Student: How does a binder grip a helical surface where greasy side chains sit among charged ones? The target is a DUF5655 domain-containing protein from Eubacteriales: MEVKGAQIERTEDGAVNDLSVDLFFMKQPELLPLYLEIERAVRDRLGDFEVVVQKSQITWKGPGSFAALWLPRWKRPDGRIYVGLSFFLEFQVESPRIPYSTEPYPNRWTHHTSVADLGELDEELMGWLYLSKEFSGRRRRRKS

The starting nanobody is: EVQLVESGGGLVQAGGSLRLSCVASGIIRPSVRMAWYRQPPGNERDWVATILLDLTAYADSVKGRFTVSRDNAKNTLYLQMNSLEPEDTATYYCWDYRRNIWGQGTLVTVSS

Computed backbone of the complex, before any changes:
Amino acid sequence: MEVKGAQIERTEDGAVNDLSVDLFFMKQPELLPLYLEIERAVRDRLGDFEVVVQKSQITWKGPGSFAALWLPRWKRPDGRIYVGLSFFLEFQVESPRIPYSTEPYPNRWTHHTSVADLGELDEELMGWLYLSKEFSGRRRRRKS
Amino acid sequence: EVQLVESGGGLVQAGGSLRLSCVASGIIRPSVRMAWYRQPPGNERDWVATILLDLTAYADSVKGRFTVSRDNAKNTLYLQMNSLEPEDTATYYCWDYRRNIWGQGTLVTVSS
Repeated sequence: MEVKGAQIERTEDGAVNDLSVDLFFMKQPELLPLYLEIERAVRDRLGDFEVVVQKSQITWKGPGSFAALWLPRWKRPDGRIYVGLSFFLEFQVESPRIPYSTEPYPNRWTHHTSVADLGELDEELMGWLYLSKEFSGRRRRRKS
Repeated sequence: EVQLVESGGGLVQAGGSLRLSCVASGIIRPSVRMAWYRQPPGNERDWVATILLDLTAYADSVKGRFTVSRDNAKNTLYLQMNSLEPEDTATYYCWDYRRNIWGQGTLVTVSS
């Protein structure tokens, strides 16, 4: 896929849309509606954040980066399509919904999960995302 | 109220060509976010091509043989299929992936 010259376009629902998110999903367009529902739901619950589209992921930034969204890297046991989701905590959470976690630095844990529908953005996952967003603010202050 | 209707499918010999059309009705302006998918007999739907404004992307299996285009005045999306092979046999669907609206499909059968 070769993409040149992104354009901002006002959608039928009246939103101004940066085409970078659309470009991220060009080879898997079936994931775009799901991503947009997830982004809207998290924004509604946790407040605004910046969306930064990178080569291999979409990064959400509150005070600092608190989540990464990515194209599927493994098959779920239930076979459902999904958007990958990573978040960052000061401690490790162990859960069947988190097949991978790593601690690249002491007390900085990266957790990887997946979201196949809005029902999976339950109070547990929203709580982890909230803590990740709060942690991003403390991490920035401590680094300085 | 918004509908997508595919047409142009049929039986064609290997090496032949077909042009599929996807006509949108019930919308105020043309969608800039469209895709073609296909479902081979007994299999899942596979991505074929995406068009976003003037930008296009193709599955490796069809690259160089298939071309997606659109005519905004007619609210019509096209898929030009050249050098058809038996493995291209499938029901072809157009999809407005921003509005999440699928067409009903058009069958393409490629005989050897």

Tutor: It has to cover nonpolar patches without burying unpaired charges. The nanobody starts over target L19, L23, M26, P29, L32 and L36, with acidic D22 and E30 alongside. All structures and outcomes here are computed, not measured. Numbering runs sequentially along each chain, without an antibody scheme, and swaps always refer to the binder.

Student: Is the variant with R to K at position 29 and Y to K at 97 better, worse or a tie?

Tutor: Far worse, by prediction, with no reliable placement. Binder R29 only grazed target D13, while Y97 rested on target P29 and L32. Lysine's charge may suit that nonpolar patch poorly, though either swap could be responsible.

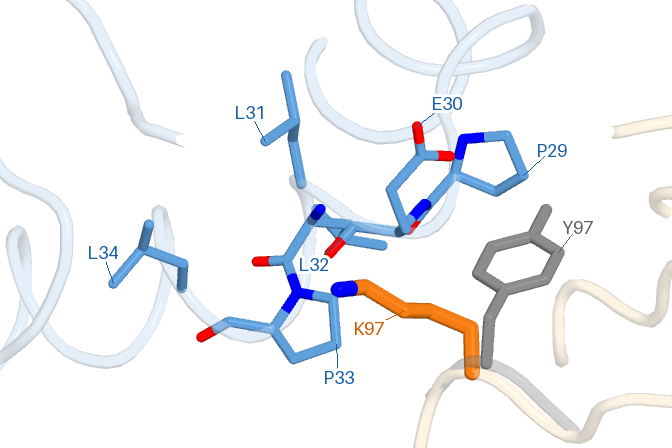
Y to K at 97, overlaid on the parent pose near target P29 and L32, with the old side chain gray, the new orange and target residues blue. Only one of the repeated predictions is pictured each time, with dashes for its possible hydrogen bonds; the text follows the consensus of the predictions, so the two can differ.

Student: Would T to W at position 50 and R to M at 98 hurt binding?

Tutor: Yes, it's predicted to hurt badly, leaving no convincing pose. Binder T50 touched target M26 and hydrogen-bonded to its backbone, and R98 lay against target L36. Tryptophan lacks that hydroxyl and may be too bulky.

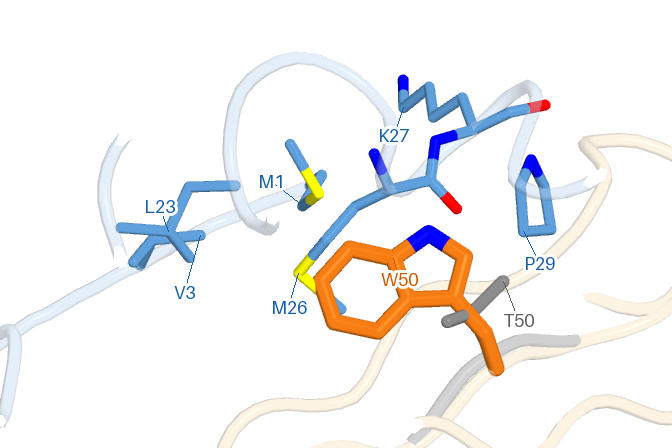
T to W at 50, overlaid on the parent pose near target M26, K27 and P29.

Student: How would R to Y at position 33 and W to H at 95 fare against the parent sequence?

Tutor: Likely far worse, with docking uncertain. Binder R33 formed a salt bridge with target D22, and W95 covered target P29 and E30. Tyrosine cannot pair charges and histidine offers less surface, but their effects aren't separable.

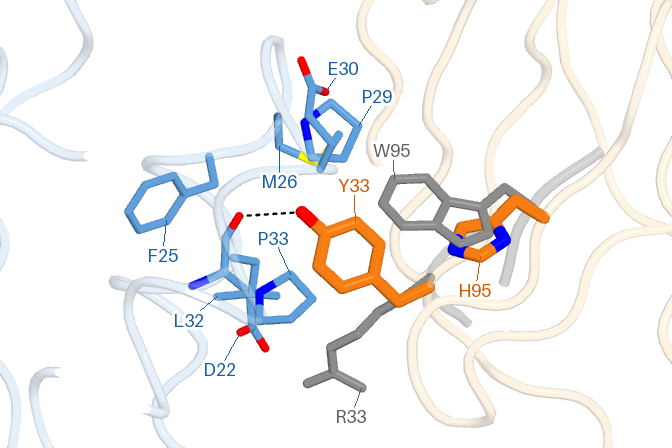
R to Y at 33 and W to H at 95, near target D22, P29 and E30.

Student: How is binding affected by W to K at position 95 and R to Y at 98?

Tutor: Very negatively in the model, which finds no dependable pose. Lysine could in principle pair with target E30, but probably cannot replace a broad ring over target P29. The arginine against target L36 goes too.

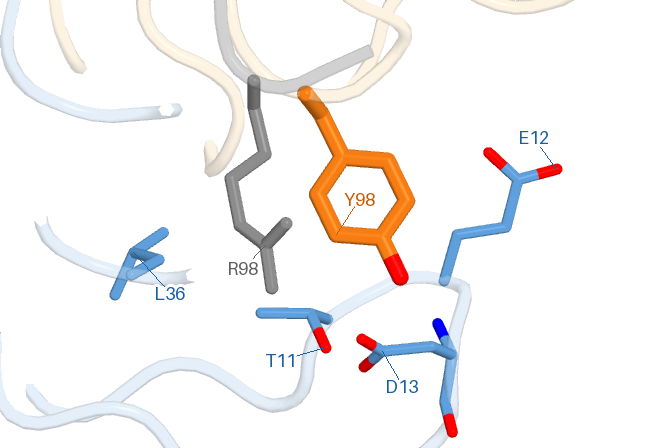
R to Y at 98, overlaid on the parent pose near target D13 and L36.

Student: Which way does affinity move with R to E at position 29, R to I at 33 and L to P at 55?

Tutor: Steeply downward, as computed, without a settled pose. An acid replaces the arginine near target D13, the bridge to target D22 becomes impossible, and proline may distort CDR2 where leucine touched target V3 and M26.

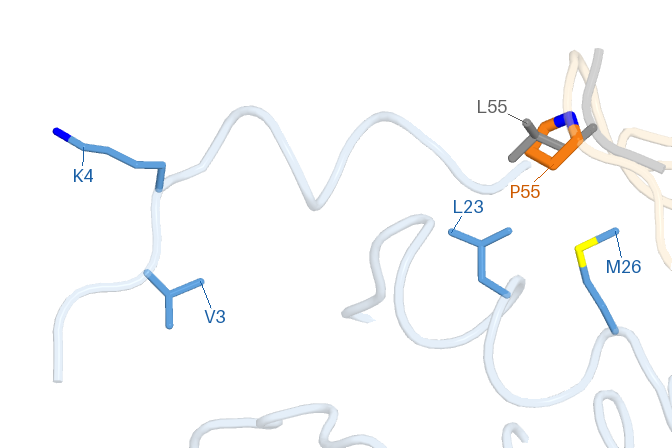
L to P at 55, near target V3 and M26.

Student: Is the effect of R to Q at position 98 and R to K at 99 positive, negative or null?

Tutor: Negative, by prediction. The nanobody sits differently, and its Q98 loses arginine's contact with target L36. Position 99 has no lasting contact either way, so 98 is the likelier cause.

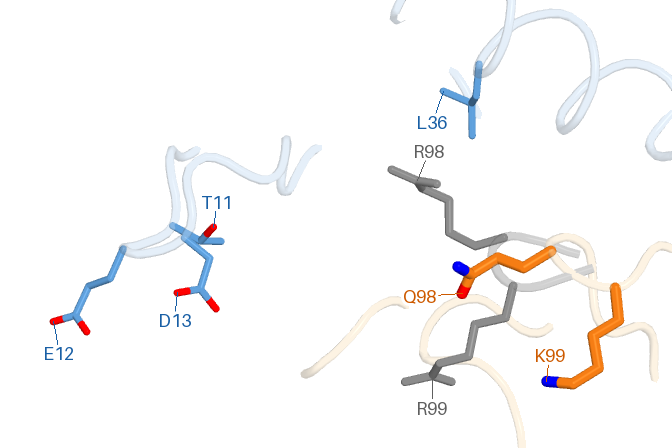
R to Q at 98 and R to K at 99, near target D13 and L36.

Student: Better, worse or a tie for L to F at position 55 and Y to F at 97?

Tutor: Predicted better, so this becomes the parent sequence. The pose shifts: binder F55 meets target L23 instead of V3 and M26, while F97 stays on target P29 and L32. Both rings suit nonpolar partners, though neither earns sole credit.

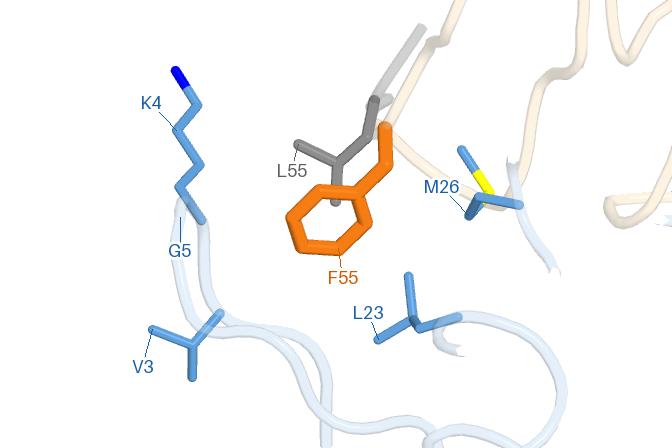
L to F at 55, near target V3, L23 and M26.

Student: Would R to K at position 29, A to Q at 57 and R to F at 98 hurt?

Tutor: Yes, severely, says the model, which cannot place it reliably. In the new parent, binder R29 pairs with target D13, A57 touches target M26, and R98 bridges target D18 and D22 while touching L32 and L36. Phenylalanine forfeits those bridges, and glutamine may crowd the methionine.

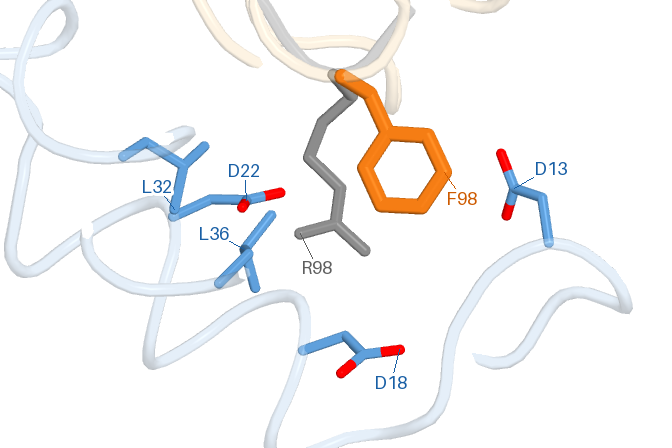
R to F at 98, overlaid on the parent pose near target D18, D22, L32 and L36.

Student: How would the binder fare with R to A at position 33 and L to Y at 52?

Tutor: Likely far worse, with no trustworthy pose. Binder L52 nestled among target L19, D22, L23 and M26, where tyrosine may not fit. Alanine gives up the bridge to target D22 and offers little surface in return.

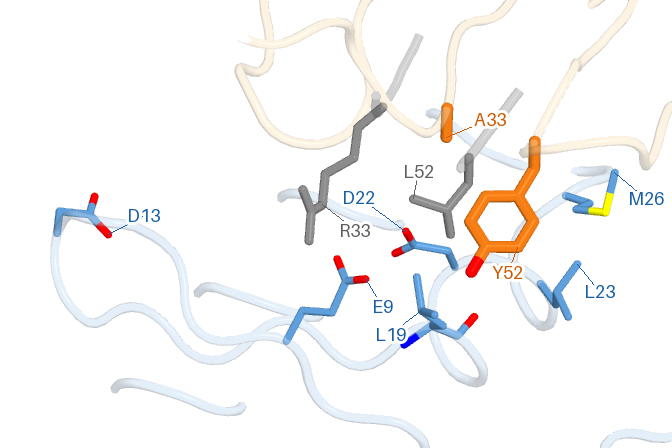
L to Y at 52 and R to A at 33, near target L19, D22, L23 and M26.

Student: What do F to I at position 55 and F to Y at 97 do to binding?

Tutor: Little, by prediction, so the parent stays. Binder I55 still meets target L23, and Y97 meets target P29 and L32. The pose shifts and binder R98 loses its bridge to target D22, without evident net cost.

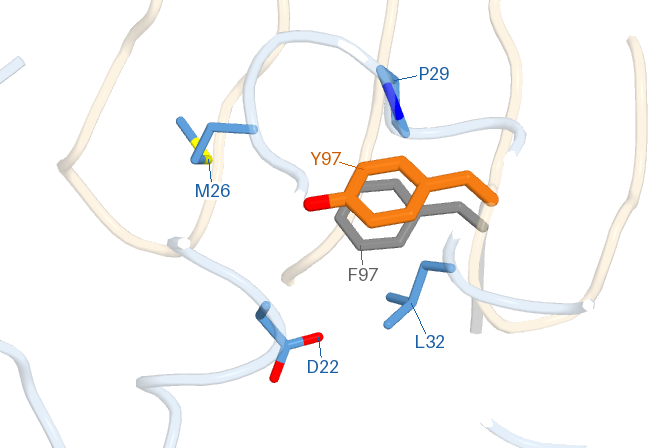
F to Y at 97, near target P29 and L32.

Student: Where does affinity go with L to Y at position 52 and R to Y at 98?

Tutor: Far downward in the model, with no credible pose. Tyrosine again may crowd the space by target L23 and M26, but the bridges from binder R98 go too, so the blame is unclear.

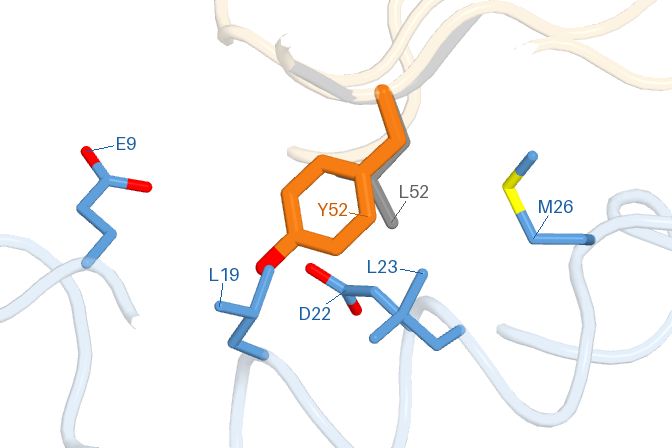
L to Y at 52, overlaid on the parent pose near target L19, L23 and M26.

Student: Positive, negative or null for L to Y at position 53 and W to K at 95?

Tutor: Strongly negative, as computed, with placement uncertain. Binder L53 touched target L19, and W95 spanned target P29, E30 and P33. Repeated losses without that tryptophan suggest its ring matters, though it never changes alone.

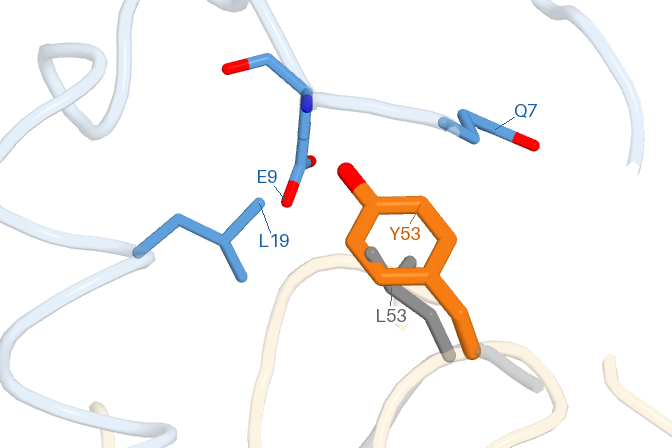
L to Y at 53, overlaid on the parent pose near target L19.

Student: How would you tag R to M at position 33 with F to T at 97?

Tutor: Better, by prediction, and it becomes the parent. In a shifted pose, binder M33 trades the salt bridge for contact with target D22, M26 and P29, and F55 gains target M26. Binder T97 only brushes target P29, L32 and P33, so methionine's flexible, nonpolar reach plausibly outweighs the lost ring.

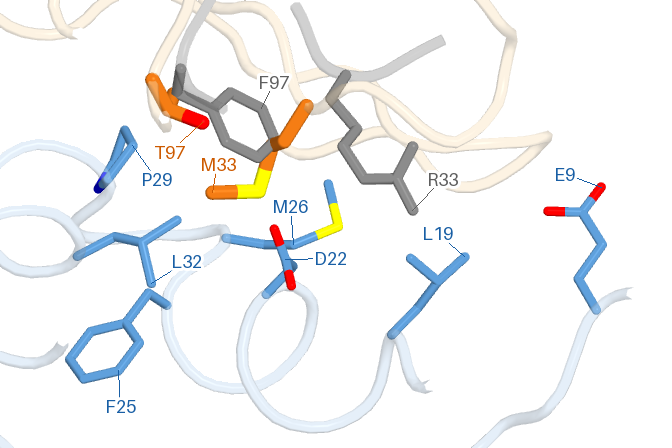
R to M at 33 and F to T at 97, near target D22, M26, P29 and L32.

Student: Would V to Y at position 32 and F to L at 55 hurt?

Tutor: No, likely no real effect, and the parent stays. Binder Y32 grazes target E12, where valine had no lasting partner. Binder L55 keeps target M26 but loses L23, and A57 leaves that methionine. Position 55 seems to accept several hydrophobic shapes.

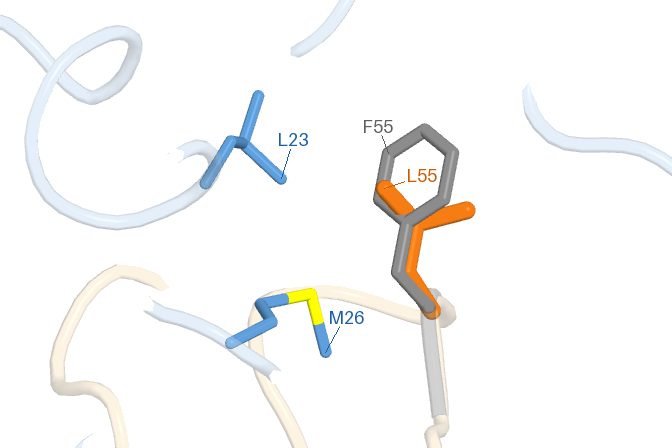
F to L at 55 near target L23 and M26, with the parent overlaid on the new pose.

Student: How would V to Y at position 32, T to F at 97 and R to Y at 99 compare with the parent?

Tutor: Likely better, so all are kept. Binder Y32 now lies against target D22 and hydrogen-bonds to it, F97 covers target L32, P33 and L36, and Y99 finds no lasting partner. Binder M33 moves from target D22 to L32, while Y37 and T50 gain contact with target E30 and P29, respectively. Binder F55 leaves target M26, and R98 loses its bridge to target D22. The rings at 32 and 97 plausibly drive the gain, but neither is isolated.

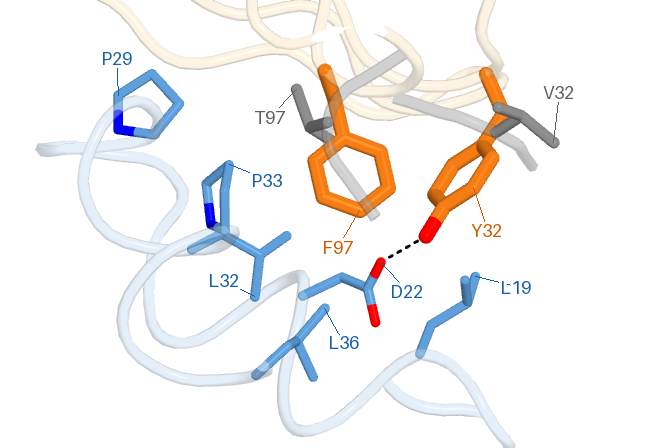
T to F at 97 and V to Y at 32, near target D22, L32, P33 and L36.

Student: Which design comes out best overall?

Tutor: That one, confidently modelled and predicted to bind far better than the start: EVQLVESGGGLVQAGGSLRLSCVASGIIRPSYMMAWYRQPPGNERDWVATILLDFTAYADSVKGRFTVSRDNAKNTLYLQMNSLEPEDTATYYCWDFRYNIWGQGTLVTVSS

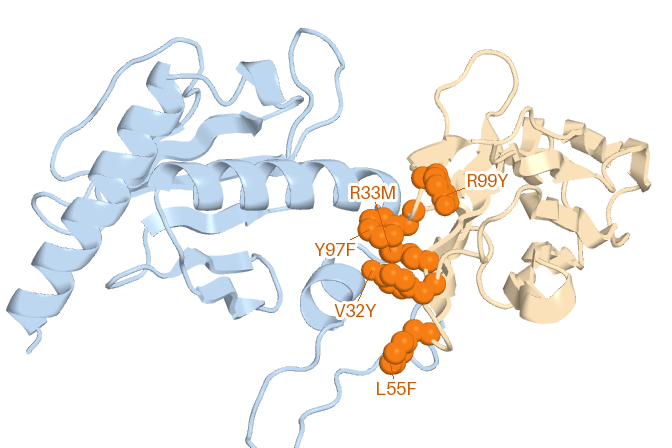
The final complex, target pale blue and binder pale orange, with side chains changed from the start as orange spheres.

Student: So what does this target want?

Tutor: The predictions favor broad nonpolar cover with hydrogen bonds to its acids. On the binder, that means L52, L53 and a hydrophobic residue at 55 over target L19, L23 and M26; flexible M33 over target M26, P29 and L32; and W95 and F97 across target P29 to L36. Binder Y32 bonds to target D22, Y37 to E30, and small T50 to the M26 backbone, while framework W47 covers target K27 and P29.

They disfavor lysine at 95 or 97, bulky rings at 50, 52 or 53, and proline at 55, although each came with other swaps. Replacing binder R98 also always accompanies a predicted loss, even though it isn't among the final design's main contacts.